A binder to this site on a PqqD family protein from Sphingomonadales has to solve a mixed chemical problem. Helices and strands expose aromatic and aliphatic side chains among acidic and basic ones, so covering the nonpolar surface also means accommodating the charges beside it.

The target sequence is: MIVTEKCPSAYVETEIDGESVLMKLSDGKFYSLRDSGLAIWTAIDGVRDRDAIVTVVADDYDVAPGDVEADVLAFINSLTDAGLIAERRLS

The starting nanobody is: QVQLQESGGGLVQAGGSLRLSCAASGTDIAIDKTGWYRQAPGKEREFVATIKLFSRKSYADSVKGRFTISRDNAKNTVYLQMNSLKPEDTAVYYCAVPLFEDIPLHYWGQGTQVTVSS

Backbone model:
Amino acid sequence: MIVTEKCPSAYVETEIDGESVLMKLSDGKFYSLRDSGLAIWTAIDGVRDRDAIVTVVADDYDVAPGDVEADVLAFINSLTDAGLIAERRLS
Amino acid sequence: QVQLQESGGGLVQAGGSLRLSCAASGTDIAIDKTGWYRQAPGKEREFVATIKLFSRKSYADSVKGRFTISRDNAKNTVYLQMNSLKPEDTAVYYCAVPLFEDIPLHYWGQGTQVTVSS
């Protein structure tokens, strides 16, 4: 089972109602996460795998998991590529 | 940091169609919300359409039923399919990505001209 977890050493986060603003420490870039991006970010807890994240986000939006899967996975991939999250195999 | 480039504009006769593209680069993270706006000469820039993740779309009343916004995540590109074009659709079309929710600041593209002749 491969879980998805945040890399807190890579960024600083400030939470404001309905928004998380991240500053990536390696280059100082800012990212605003709100609405669906925030929902995906919030679902990443180091315990859920990709399928569980898709399910939780789908439940949040009262839709079938298949309706959000492609967008959720693409967003997760972009967070991984940015170094803000990582995947870890549970032993 | 986000760079946007519009393309696909041009001259078309009334009743015709065009497809605009908005290619995004310079961001590490997938874009949640992208919008299309337009500005005719001597007028204020006005909202046309937005797309958010999970295919959530919104349109200005003046374009509903004629324009369709869509996204290709693999190409990091948002499209605006414009059908049944009218001379009043003539404008420079811009794509935009908001920086923050509560502040009306956006990353803007350079714009692409759409001209609809009668």

Residues are numbered sequentially along each chain, without an antibody numbering scheme. All structures here are computed, and the outcomes are estimates made at those modelled interfaces, not measurements. Each mutant carries replacements in the binder and is compared with the running best, initially the starting nanobody.

Asp32Lys + Phe54Tyr is predicted to weaken binding greatly. Binder Asp32 originally hydrogen-bonds to target Ser36, while Phe54 in CDR2 nestles among the target's Ile40, Val57, Tyr61, Val68 and Val72. The mutant cannot be placed reliably. A hydroxyl may be costly in that nonpolar pocket, but the charge reversal could also be responsible.

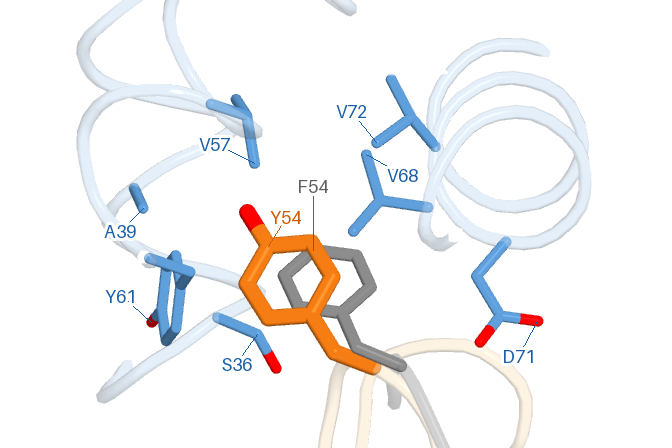
Phe54Tyr overlaid on the earlier pose near target Val57, Tyr61, Val68 and Val72, with the old side chain gray, the new one orange and target residues blue. These views use one predicted model apiece and draw its polar contacts as dashes; the text goes by what most predictions agree on, which may be fewer bonds.

With Ala30Tyr + Arg56Leu, predicted affinity falls sharply. Ala30 in the binder's CDR1 rests against target Phe75, and Arg56 in CDR2 forms a salt bridge with target Asp35 and a hydrogen bond to Ser36. No dependable pose emerges. Leucine can make neither polar bond, and tyrosine may be too bulky for alanine's place.

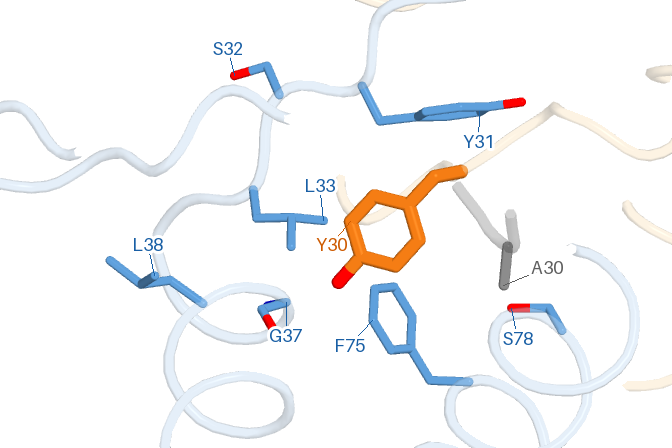
Ala30Tyr overlaid on the earlier pose near target Tyr31, Phe75 and Ser78.

Gly26Val + Asp32Glu leaves computed binding essentially unchanged. Binder Gly26 only grazes target Lys29, and valine finds no stable partner. Glu32 keeps the hydrogen bond to target Ser36 and adds one to the Gly37 backbone, but remains near the like-charged Asp35. Binder Phe100 meanwhile leaves target Val21, so gains and losses may cancel.

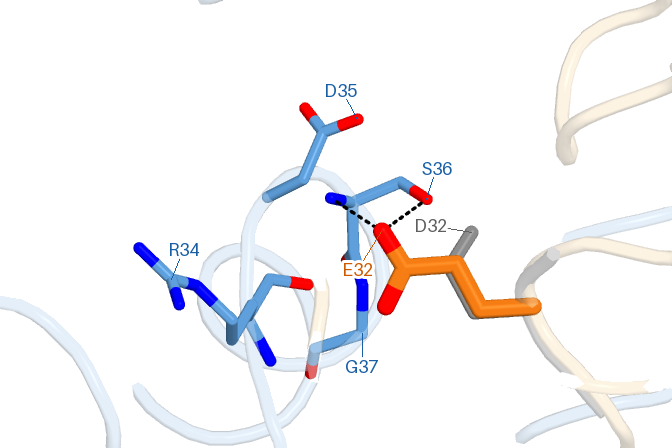
Asp32Glu beside target Arg34, Asp35, Ser36 and Gly37.

Ala30Pro + Arg56Pro makes the modelled interaction much weaker, and the binding geometry becomes uncertain. The backbone of binder Ala30 had hydrogen-bonded to target Ser78. Proline lacks an amide hydrogen and constrains both loops, and at position 56 it also removes the charge facing target Asp35.

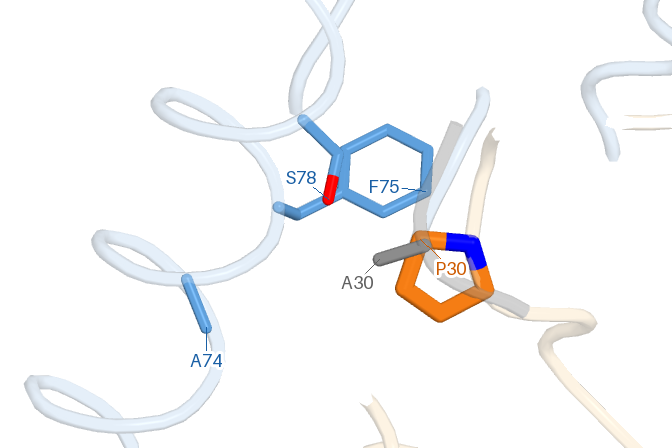
Ala30Pro beside target Ala74, Phe75 and Ser78.

Arg56Asn + Glu101Thr is predicted to impair binding severely. Asparagine is polar, but too short and uncharged to reproduce the arginine's bridge to target Asp35. Threonine replaces a CDR3 glutamate that lay against target Arg34. Without a trustworthy pose, the new contacts are unknown.

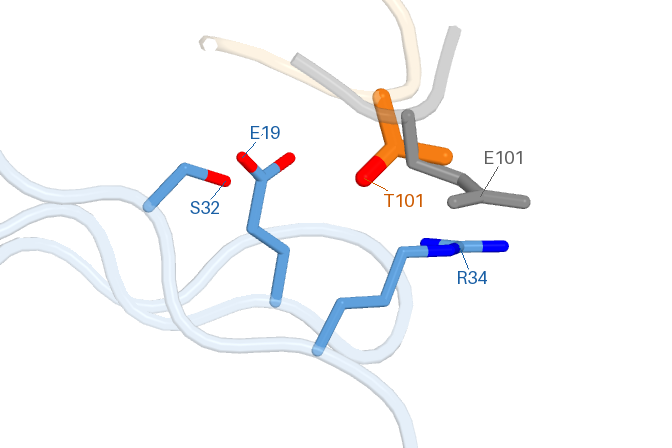
Glu101Thr with target Glu19, Ser32 and Arg34.

Computed binding also drops steeply for Asp28Ile + Arg56Asn, which finds no settled pose. Binder Asp28 had a salt bridge to target Lys24 and a hydrogen bond to Tyr31, neither available to an isoleucine side chain. Every mutant lacking Arg56 fares badly, suggesting that the arginine matters, although it is never replaced alone.

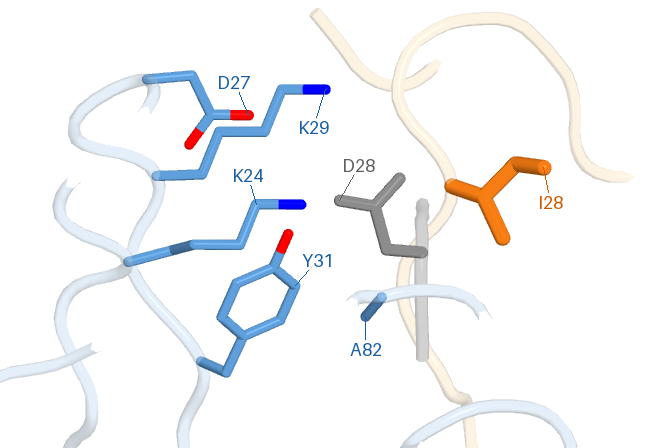
Asp28Ile overlaid on the earlier pose near target Lys24, Tyr31 and Ala82.

For Phe54Trp + Phe100Met, predicted affinity falls a long way. Binder Phe100 had covered target Val21 and Ser32, and methionine gives up its flat ring. Tryptophan, like tyrosine, is larger and more polar than phenylalanine and may not fit the pocket by target Val57 and Val68. The mutant's placement is too doubtful to confirm this.

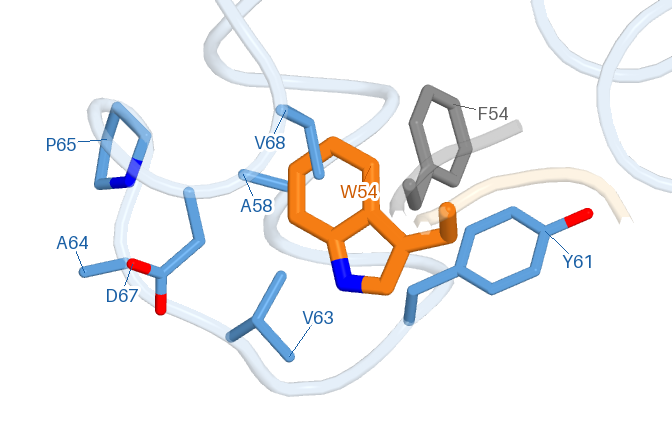
Phe54Trp overlaid on the earlier pose near target Tyr61, Val63 and Val68.

Asp32Gly + Phe100Leu is predicted to weaken binding substantially, with no reliable arrangement of the chains. Glycine removes the side chain that bonded to target Ser36, a bond that glutamate preserved, and leucine offers target Val21 a smaller surface. Either loss could contribute.

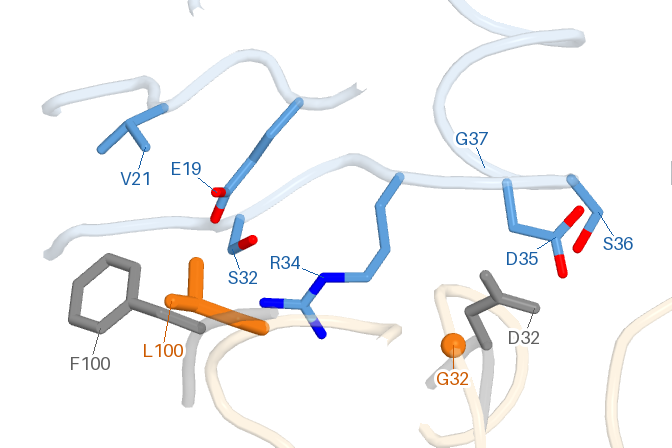
Phe100Leu and Asp32Gly overlaid on the earlier pose near target Val21, Ser32, Asp35 and Ser36.

The modelled interaction gets weaker with Asp28Leu + Ile29Leu. Binder Ile29 had packed against target Tyr31 and Leu79, and leucine keeps its size but alters its branching. Position 28 again loses the carboxylate that paired with target Lys24, a plausible cost, though the pose is unresolved.

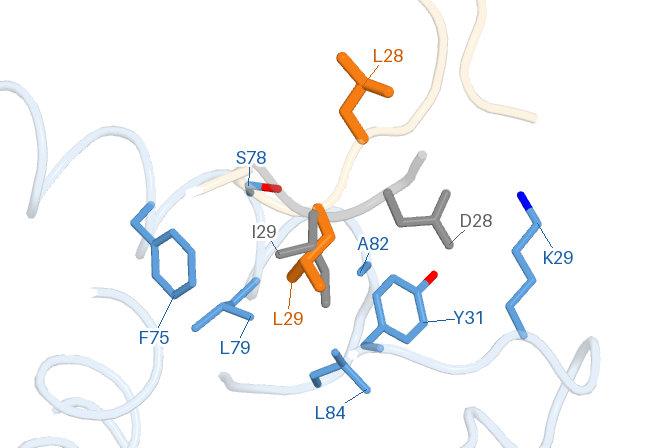
Ile29Leu and Asp28Leu near target Tyr31, Phe75, Leu79 and Ala82.

Leu53Glu + Leu99Glu sends computed binding far down and yields no credible pose. Binder Leu53 lay against target Ser36, Asp71 and Phe75, whereas Leu99 only brushed Ser32 and Arg34. A carboxylate at position 53 would probably be partly buried next to another acid, paying for both lost hydration and repulsion.

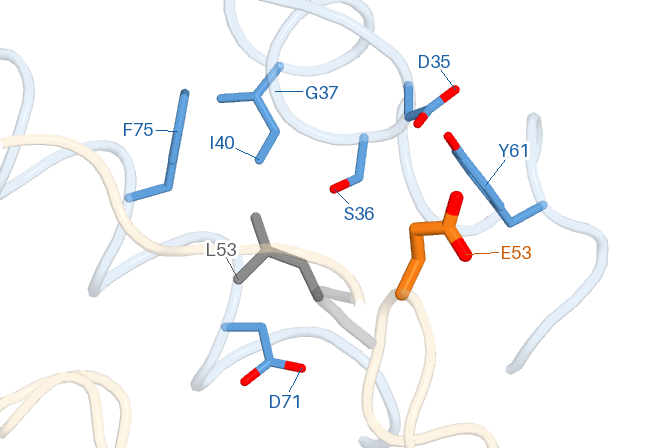
Leu53Glu near target Ser36, Asp71 and Phe75.

Leu53Met + Glu101Arg is predicted to strengthen binding. Methionine retains leucine's contacts, and its longer, flexible chain also reaches target Ile40. Binder Arg101 still touches target Arg34 and adds a salt bridge and a hydrogen bond to Asp17, the latter through that residue's backbone. Either could help, and both are carried forward in the new running best.

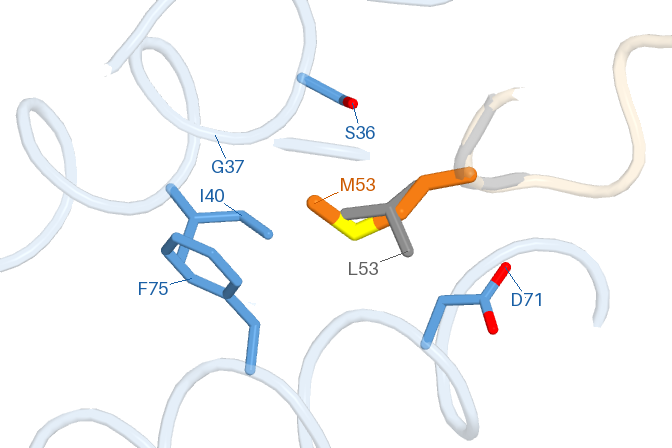
Leu53Met among target Ser36, Ile40, Asp71 and Phe75.

Predicted affinity falls with Asp28Ile + Met53Leu. Restoring leucine gives up target Ile40. Binder Ile28 merely skims target Ser78, having lost the aspartate's bonds to Lys24 and Tyr31, and neighbouring binder Ile29 comes away from target Phe75, Leu79 and Leu84. Both replacements remove contacts, so the effect cannot be assigned to one.

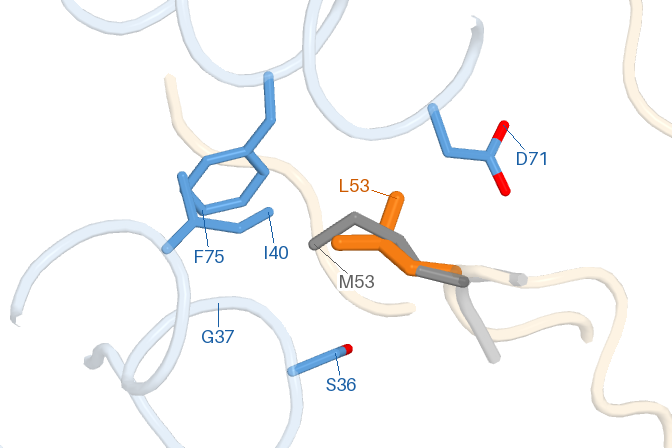
Met53Leu among target Ser36, Ile40, Asp71 and Phe75.

With Lys33Glu + Pro104Gly, computed binding goes up. Binder Lys33 had no lasting target contact, whereas glutamate forms a salt bridge with target Arg34. Position 104 has no stable contact before or after, so any effect of glycine is presumably indirect. In the framework, binder Arg71 gains a bridge to target Asp71, while binder Asn73 leaves target Ala74. This mutant becomes the running best.

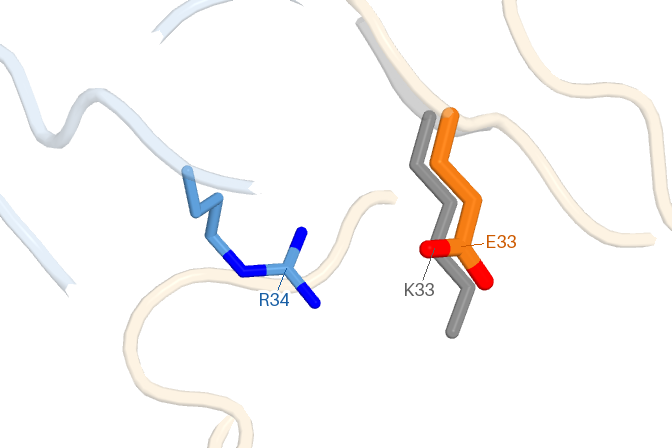
Lys33Glu beside target Arg34.

Ile29Phe + Pro98Arg is predicted to improve binding, and the pose shifts. Phenylalanine keeps target Tyr31, Phe75 and Leu79 and exchanges Leu84 for Ser78, plausibly suiting this aromatic patch. Binder Pro98 had packed against target Arg34, and the new arginine puts a like charge there, which does not explain a gain. The shift may matter more: binder Asp28 trades its bonds to target Lys24 and Tyr31 for a bridge to Lys29, binder Asp32 pairs with target Arg34, and binder Phe100 bonds backbone to backbone with target Ser32. Both replacements are kept.

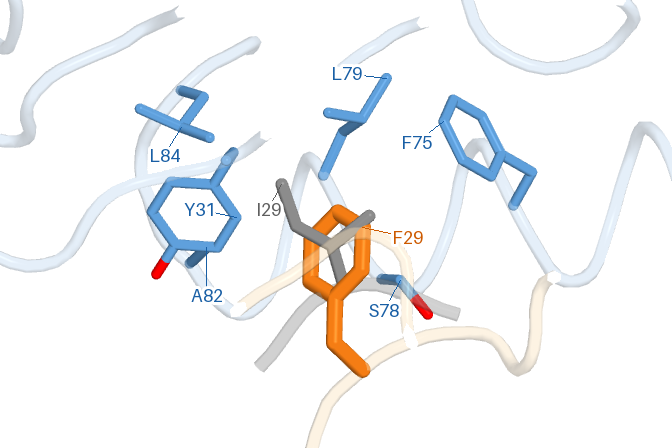
Ile29Phe against target Tyr31, Phe75, Ser78 and Leu79.

The modelled interaction gets stronger with Phe100Tyr + Asp102Gly. In the shifted pose, binder Phe100 lies against target Leu33, Gly37 and Phe75. Tyrosine preserves this packing and adds hydrogen bonds to the backbone of target Arg34 and Gly37. Binder Gly102 keeps the aspartate's main-chain bond to target Phe30 and adds bonding to Ser32, perhaps because lacking a side chain lets the loop approach the strand. The pair joins the running best.

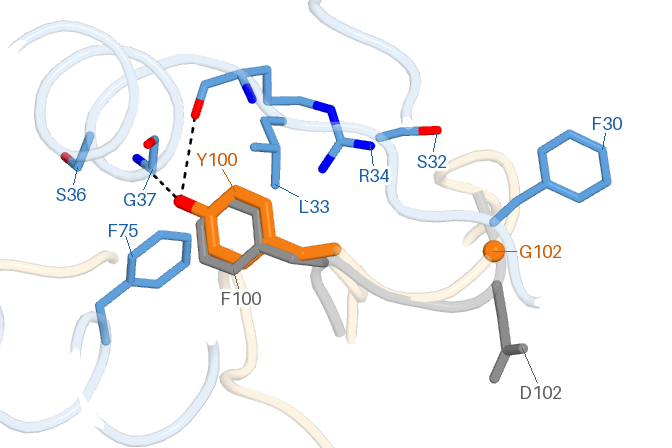
Phe100Tyr and Asp102Gly near target Phe30, Ser32, Arg34, Gly37 and Phe75.

Phe29Trp + Tyr100Asn lowers predicted affinity drastically. Binder Asn100 touches only target Phe75, losing tyrosine's hydrogen bonds and its other packing, while the larger Trp29 loses Phe75. The salt bridge from binder Asp28 to target Lys29 and the bond from binder Asn73 to target Asp71 also disappear. Asparagine is probably too short to fill the ring's space, though tryptophan may share the responsibility.

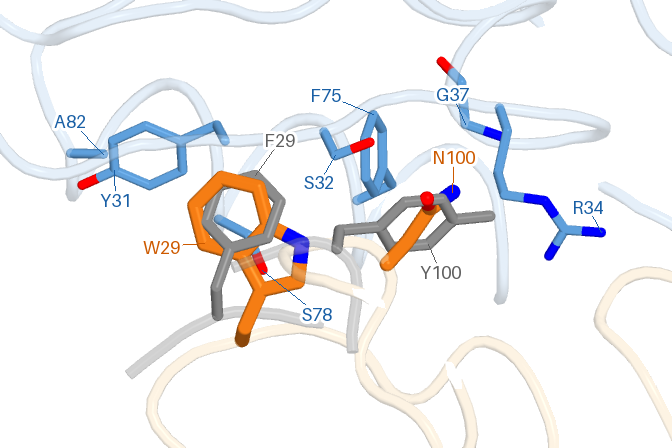
Tyr100Asn and Phe29Trp near target Tyr31, Ser32, Arg34 and Phe75.

The best design overall combines Ile29Phe + Lys33Glu + Leu53Met + Pro98Arg + Phe100Tyr + Glu101Arg + Asp102Gly + Pro104Gly. It is predicted to bind far more strongly than the start, with a confidently modelled interface.

Its sequence is: QVQLQESGGGLVQAGGSLRLSCAASGTDFAIDETGWYRQAPGKEREFVATIKMFSRKSYADSVKGRFTISRDNAKNTVYLQMNSLKPEDTAVYYCAVRLYRGIGLHYWGQGTQVTVSS

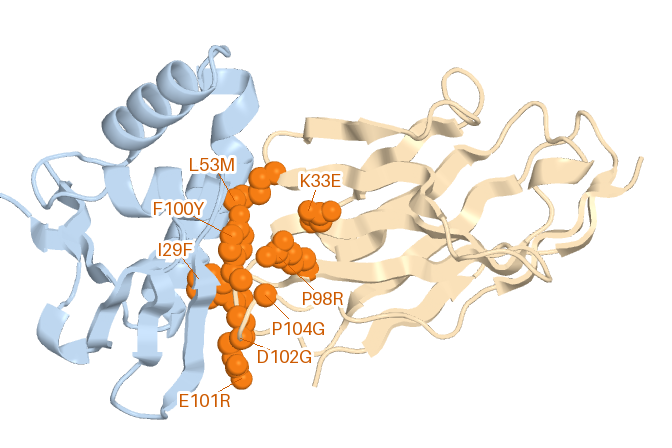
The final complex, with the target pale blue, the binder pale orange and side chains that differ from the start as orange spheres.

The predictions favor closely fitted hydrophobic side chains on the target's helices: binder Phe54 by Val57, Tyr61, Val68 and Val72, Met53 reaching Ile40, and Phe29 and a small Ala30 around Phe75. In CDR3 they favor Tyr100, which both packs and hydrogen-bonds, and Gly102 running along the target strand at Phe30 and Ser32.

Around this core, the models favor complementary charges. Binder Lys52 and Arg56 meet target Asp35, binder Arg71 meets target Asp71, and binder Arg98 meets target Glu19, while acids at binder positions 28 and 32 face target Lys29 and Arg34. The early bridges made by binder Glu33 and Arg101 do not persist in the final pose.

Because replacements come in pairs, individual preferences remain inferences. With that caveat, the predictions argue against removing Arg56 or the acids at 28 and 32, enlarging Phe54, placing an acid at 53, putting tyrosine or proline at 30 or tryptophan at 29, and giving up the aromatic ring at 100.